# Design review: a nanobody against a DUF1798 family protein

This site on the DUF1798 family protein from Piscibacillus halophilus mixes greasy and charged chemistry. Aromatic and aliphatic side chains lie along its helices among lysines and glutamates, with more charges in the adjoining loops. A binder has to cover the nonpolar surface while leaving each charge either a partner or access to water.

Target sequence: MRLTEEIKNRDLEEMHHRYFYERKFDRKNYDDFNLMKQEATPVFEKIEKWEEEANTHVHKLPIFPNQIKNTKDNIEIMILHSYFNDVRKKRFVELYQSVQYNLNLILDQ

Starting nanobody (VHH): QVQLQESGGGLVEAGGSLRLSCLGSGLLDRILAMGWFRQAPGKEREFVASISSIDGRINYADSVKGRFTISRDNAKNTVYLQMSSLKPEDTAVYYCAGFFINTEDVWGQGTQVTVSS

Predicted structure:
Amino acid sequence: MRLTEEIKNRDLEEMHHRYFYERKFDRKNYDDFNLMKQEATPVFEKIEKWEEEANTHVHKLPIFPNQIKNTKDNIEIMILHSYFNDVRKKRFVELYQSVQYNLNLILDQ
Amino acid sequence: QVQLQESGGGLVEAGGSLRLSCLGSGLLDRILAMGWFRQAPGKEREFVASISSIDGRINYADSVKGRFTISRDNAKNTVYLQMSSLKPEDTAVYYCAGFFINTEDVWGQGTQVTVSS
């Protein structure tokens, strides 16, 4: 799945970089929230399309449908945490690793 | 076709309490967050409180922290603002807002809260 490669190799790495190296957005600041929304909308849309495609082919994949949903949910959480940096590093890394693991299961087909 | 409707505003004495409600219709799968803003006459609209639909995070403006509580009832598509220890400076029109992926933000029409001294 091309979207799986894009999410793993581009979007996750951008989230990781943003969390560790870029300025922290403020959830209480309307301008920051709108900027996050503008920048992240293409990624939210890509994740939605990825979930639809993964579910359509789930019978051919080495993962269960609930892993697809959990991966989508964790990616969406990571998008927010990458901008707002309001979660501890250990938790962010755990999410990153969990998502990578599930995407690698799909890609190793 | 998403609409937000506030209710629960009114006149209250200082130190009193009110609960505002924001009923959403139409929408909801793509919502990122809901929140409350307020605008006093002659002032800019300011943030009051928000709750994220994605990760459940709640935020308050410093001026209301400890006095106001935001909550959500997903079964009723409703967000609440419980206001306590109200002050005259809390007098404003309170707006509910919904922030959505891919679409313009949605704002309610507002509900007046007036706190008498």
């Amino acid at each position: 799945m091309r979207l799986t490669e894009e999410i793993k190799n581009r979007d996750l790495e951008e989230m990781h970089h943003r969390y560790f190296y870029e300025r922290k957005f403020d959830r209480k600041n309307y301008d920051d929230f709108n900027l996050m929304k503008q920048e992240a909308t293409p990624v939210f849309e890509k994740i939605e399309k990825w979930e639809e495609e993964a579910n359509t082919h789930v019978h051919k994949l080495p993962i269960f449908p609930n892993q697809i949903k959990n991966t989508k949910d964790n990616i969406e959480i990571m998008i927010l945490h990458s901008y707002f940096n309001d979660v501890r590093k250990k938790r962010f890394v755990e999410l990153y690793q969990s998502v990578q693991y599930n995407l690698n299961l799909i890609l190793d087909q | 076709q998403v609409q937000l409707q506030e209710s629960g505003g009114g006149l209250v004495e200082a130190g009193g309490s009110l609960r505002l409600s924001c009923l959403g219709s139409g929408l909801l799968d793509r919502i990122l967050a809901m929140g409350w803003f307020r605008q006093a006459p002659g002032k800019e609209r300011e943030f009051v409180a928000s709750i994220s639909s994605i990760d459940g995070r709640i935020n308050y403006a410093d001026s209301v922290k400890g006095r106001f509580t935001i909550s959500r009832d997903n079964a009723k598509n409703t967000v609440y603002l419980q206001m306590s220890s109200l002050k005259p400076e809390d007098t404003a029109v309170y707006y509910c807002a919904g922030f959505f992926i891919n679409t313009e933000d949605v704002w309610g029409q507002g509900t007046q809260v007036t706190v008498s001294s």

All structures here are computed, and every verdict on binding is a prediction drawn from a modeled interface, not a measurement. Nanobody residues are numbered sequentially, without an antibody numbering scheme.

In the starting model, the binder's CDR1 lies against target Phe33, Lys37 and Phe44. CDR2 reaches target Arg27, Ile77, Leu80 and Asp86, while CDR3 spans target Tyr30 to Glu45. Each step is made from and compared with the current lead, initially this starting design.

## CDR3 along the target helix

Step 1, I101T, ranks far lower than the starting design. Binder Ile101 rests against target Phe44, and with threonine the complex cannot be modeled with confidence. Threonine keeps the branched shape but is smaller and polar, so poorer nonpolar packing is a plausible cause.

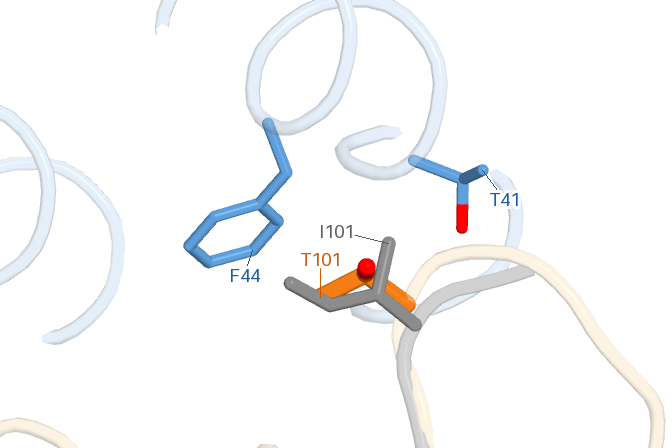
I101T beside target Thr41 and Phe44, with the old side chain in gray, the new one in orange and target residues in blue. Dashes in these pictures mark polar contacts in a single prediction; the description keeps to bonds found in a majority of the models.

In step 2, D105Y is predicted to weaken binding greatly. Binder Asp105 forms a hydrogen bond with target Tyr30 and a salt bridge with target Lys37. The variant has no reliable pose, probably because a bulky, neutral ring cannot fill both roles of a compact carboxylate.

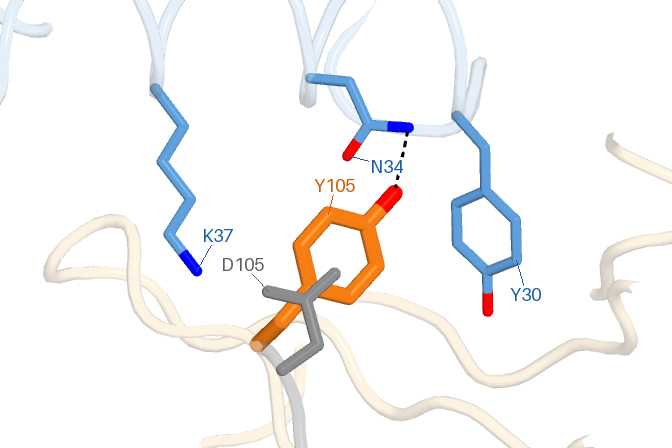
D105Y with target Tyr30, Asn34 and Lys37.

Step 3 makes N102E, and predicted affinity is lower. Binder Asn102 hydrogen-bonds to target Glu45. Glutamate still touches that residue but loses the bond and brings negative charge close to target Glu45 and Glu48, which suggests repulsion. Binder Asp55 also loses contact with target Ile77.

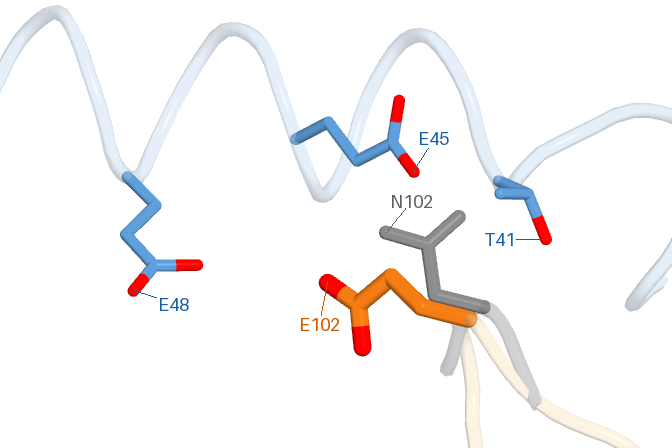
N102E with target Thr41, Glu45 and Glu48.

I101W+N102R, in step 4, ranks lower. Binder Trp101 spreads beyond target Phe44 to Met36, Lys37, Ala40 and Leu80, and adds a backbone hydrogen bond to target Thr41. Binder Arg102 forms a salt bridge with target Glu45. Elsewhere, binder Arg30 gains packing against target Glu48, while binder Leu32 leaves target Phe44. The added contacts may come at the cost of crowding, though neither mutation can be blamed alone.

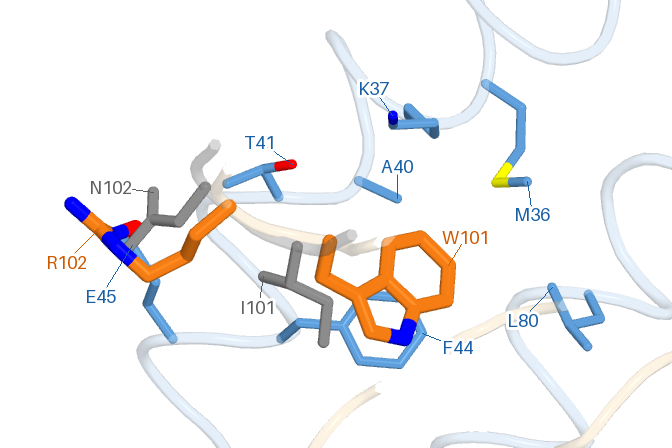
I101W+N102R among target Met36, Lys37, Ala40, Thr41, Phe44, Glu45 and Leu80.

## CDR1, CDR2 and their neighbors

Step 5 combines L32F+N59A and is predicted to weaken binding. Binder Leu32 touches target Phe33, Lys37 and Phe44, whereas phenylalanine misses Phe44. In CDR2, alanine only grazes target Arg27 and Lys28, where binder Asn59 lies snugly. Either loss could matter, and new packing by binder Ile54, Asp55 and Ile101 apparently does not compensate.

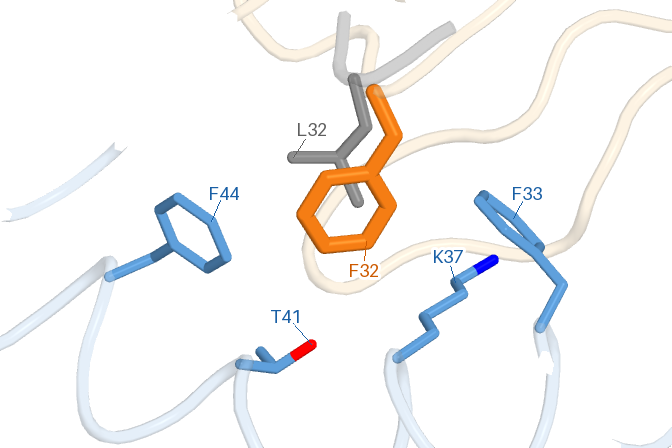
L32F with target Phe33, Lys37, Thr41 and Phe44.

Step 6, I31L, ranks higher and becomes the current lead. Neither isoleucine nor leucine at this CDR1 position makes lasting contact with the target, so the contacts do not explain the gain. Moving the side chain's branch point may help the loop settle between binder Arg30 and Leu32.

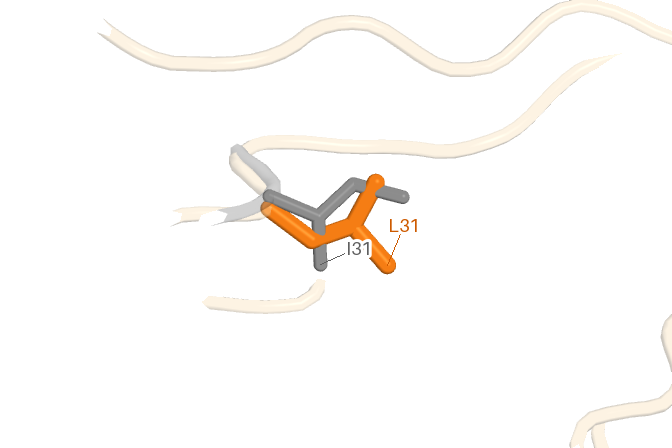
I31L, with no target residue near enough to be drawn.

With D55E+I101F in step 7, predicted affinity is far lower. In the current lead, binder Asp55 pairs with target Arg27, and binder Ile101 sits against target Thr41 and Phe44. The variant yields no trustworthy pose. Both mutations keep their chemical class while adding size, which suggests a problem of fit at one or both positions.

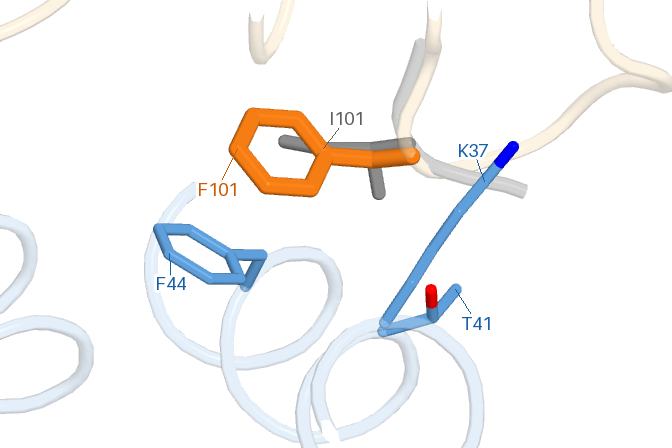
I101F with target Lys37, Thr41 and Phe44.

Step 8, D29K+R57K, is predicted to strengthen binding, and both mutations are carried forward. Binder Arg57 makes a salt bridge and a backbone-directed hydrogen bond with target Asp86, but its charge lies close to target Arg27. Lysine stays against both residues, without those bonds or the close approach of like charges in this model. Binder position 29 has no persistent target contact before or after. Reduced repulsion may help, as may the charge reversal in CDR1, but their effects are not separated.

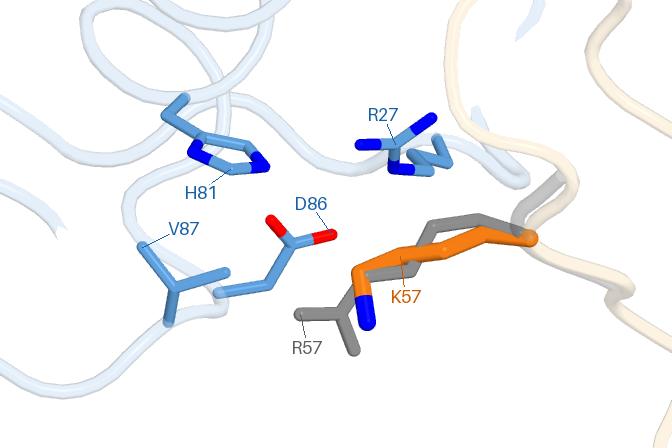
R57K with target Arg27, His81, Asp86 and Val87.

## CDR3 around target Lys37 and Glu45

F100Q+D105N, in step 9, ranks far lower. The current lead holds target Lys37 through the backbone of binder Phe100 and the charge of binder Asp105, which also bonds to target Tyr30. No dependable pose emerges for the variant. Asparagine cannot form the salt bridge, a likely cost, but removing the phenylalanine ring could also unsettle the loop.

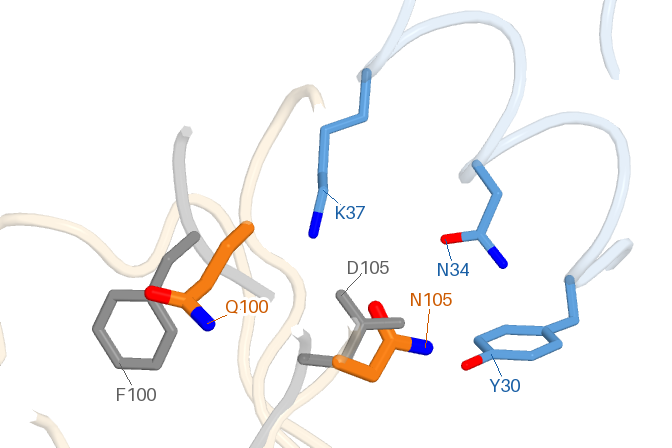
F100Q+D105N laid onto the earlier design's pose, with target Tyr30, Asn34 and Lys37.

Step 10, T103R, leaves predicted affinity about the same and is not kept. Binder Thr103 hydrogen-bonds through its backbone to target Lys37, while arginine makes only glancing contact there. This particular bond appears dispensable, perhaps because other CDR3 residues also engage the lysine.

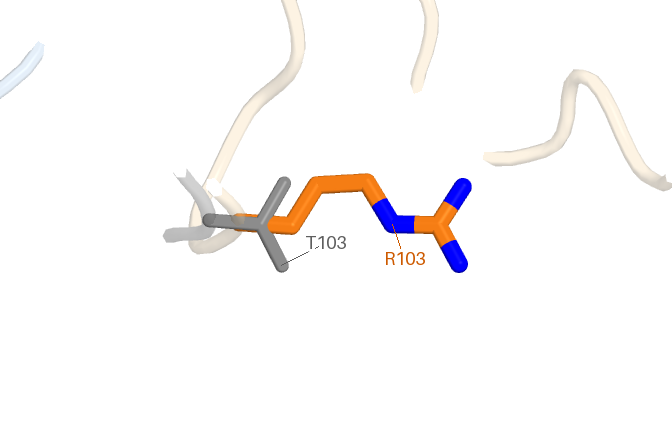
T103R, with no target residue close enough to appear.

In step 11, I101S is predicted to weaken binding. Serine still touches target Phe44 and replaces packing against target Thr41 with a backbone hydrogen bond. Binder Lys29 gains a salt bridge to target Glu48, but binder Leu32 loses target Lys37, and binder Asn102 loses its bond to target Glu45. As with threonine, a small polar side chain seems a poor substitute for isoleucine beside an aromatic ring.

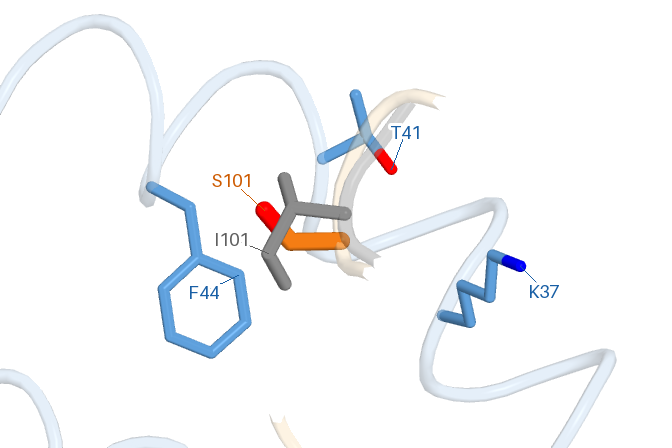
I101S with target Lys37, Thr41 and Phe44.

Step 12 makes N102G, and predicted affinity is higher, so glycine joins the current lead. It gives up asparagine's hydrogen bond to target Glu45 and hardly reaches target Thr41 or Glu45. However, binder Arg30 gains a salt bridge with that glutamate, and binder Lys65 no longer sits close to the like charge of target Lys28. Removing the side chain plausibly opens the way for a better partner from CDR1.

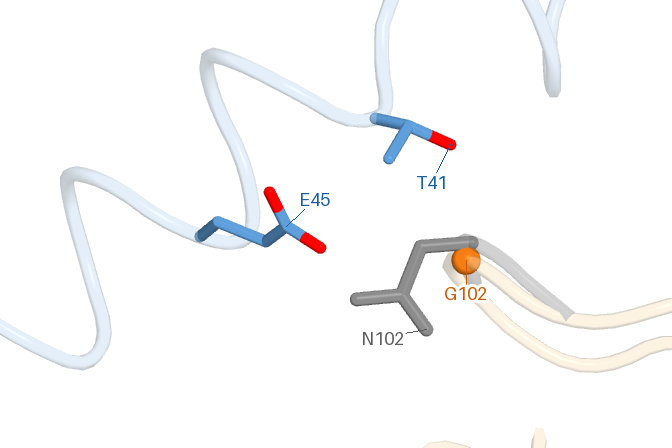
N102G with target Thr41 and Glu45.

Step 13 repeats D105Y on the current lead, and it ranks far lower. Binder Asp105 still links target Tyr30 and Lys37 before the mutation, and afterward the binder again cannot be placed with confidence. The gains made elsewhere do not appear to make tyrosine any more tolerable.

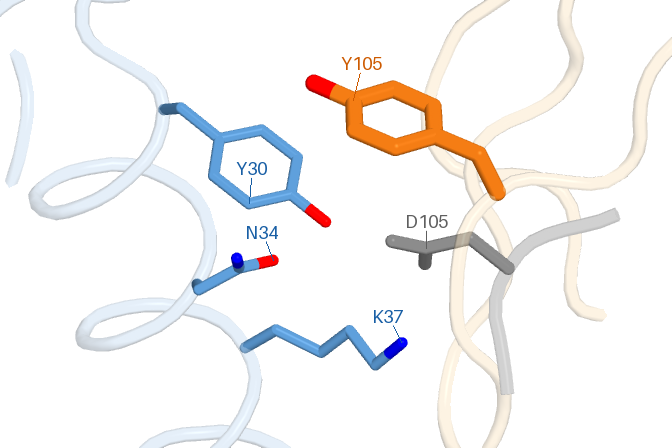
D105Y beside target Tyr30, Asn34 and Lys37.

## The loops across the helical surface

L32F alone, in step 14, is predicted to weaken binding greatly. The ring keeps target Phe33 and Lys37 but trades Phe44 for Met36, while binder Lys29 gains a salt bridge to target Glu48. Both variants carrying L32F lose this position's contact with target Phe44, suggesting that leucine's shape suits the space better than a flat ring does.

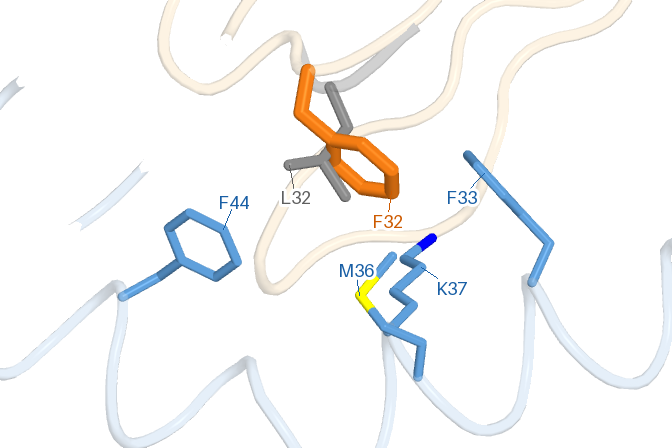
L32F with target Phe33, Met36, Lys37 and Phe44.

Step 15, D55E alone, ranks lower. Glutamate stays against target Ile77 and hydrogen-bonds to target His81, but loses aspartate's salt bridge with target Arg27. The charge is unchanged, so the extra methylene probably carries the carboxylate out of position.

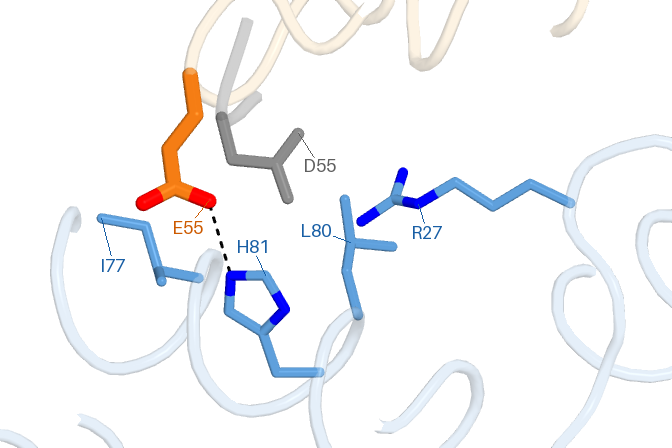
D55E with target Arg27, Ile77, Leu80 and His81.

With G102L in step 16, predicted affinity is lower. Leucine fills the space against target Thr41 and Glu45, and binder Arg30 loses its salt bridge to that glutamate. This supports the inference that access for the arginine is worth more than direct packing here.

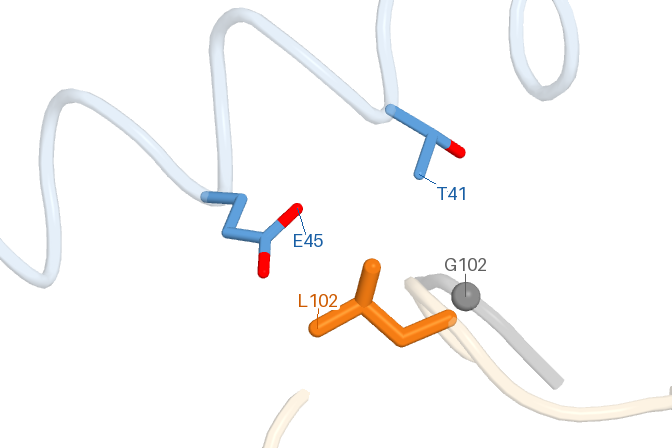
G102L with target Thr41 and Glu45.

Step 17, F99V, ranks about level with the current lead and is not kept. Binder Phe99 lies against target Tyr30 and Phe33, while valine touches target Phe33 and Lys37. The smaller nonpolar side chain seems to offer comparable packing.

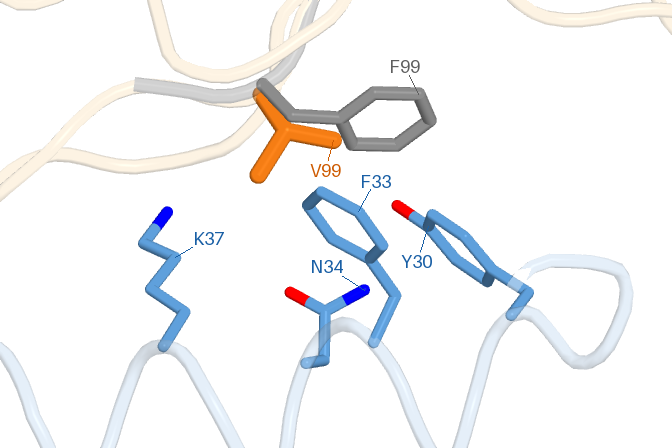
F99V with target Tyr30, Phe33, Asn34 and Lys37.

## The whole interface

The best design overall carries D29K+I31L+R57K+N102G. It ranks far higher than the start, and its interface is modeled with confidence. In this model, binder Lys57 does hydrogen-bond to the backbone of target Asp86.

Final sequence: QVQLQESGGGLVEAGGSLRLSCLGSGLLKRLLAMGWFRQAPGKEREFVASISSIDGKINYADSVKGRFTISRDNAKNTVYLQMSSLKPEDTAVYYCAGFFIGTEDVWGQGTQVTVSS

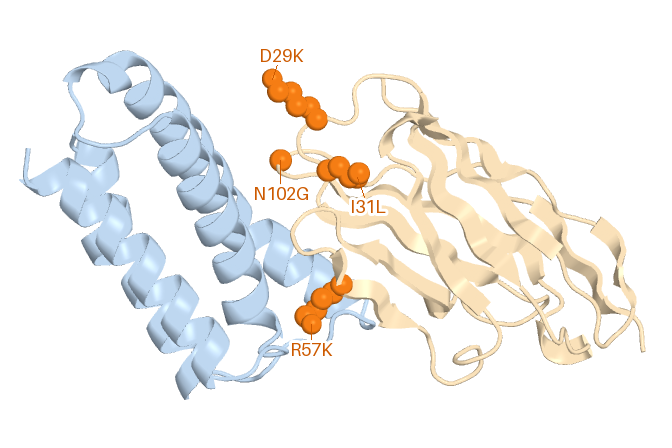
The final complex, with the target in pale blue, the binder in pale orange and side chains that differ from the start as orange spheres.

The predictions favor medium-sized aliphatic side chains around target Phe44, supplied by binder Leu32 and Ile101. They also favor short acids at binder positions 105 and 55, the first facing target Tyr30 and Lys37 and the second target Arg27. Glycine is preferred at binder position 102, apparently letting binder Arg30 reach both target Glu45 and Glu48. Binder Leu31 is favored without a clear explanation, and Lys29 and Lys57 are supported only as a pair.

Binder Ile54 against target Ile77 and Leu80 also contributes to the modeled interface, as do framework Phe47 and Asp62 at target Lys28 and framework Trp107 at target Tyr30, though none is varied here. Binder positions 99 and 103 tolerate valine and arginine, respectively.

On the binder, the predictions argue against small polar residues at 101, phenylalanine at 32, tyrosine at 105, a longer acid at 55, and glutamate or leucine at 102. Aromatic residues at 101 and asparagine at 105 are suspect too, although they appear only in combinations. Overall, the models reward fitted shapes and well-placed charges more than added contact.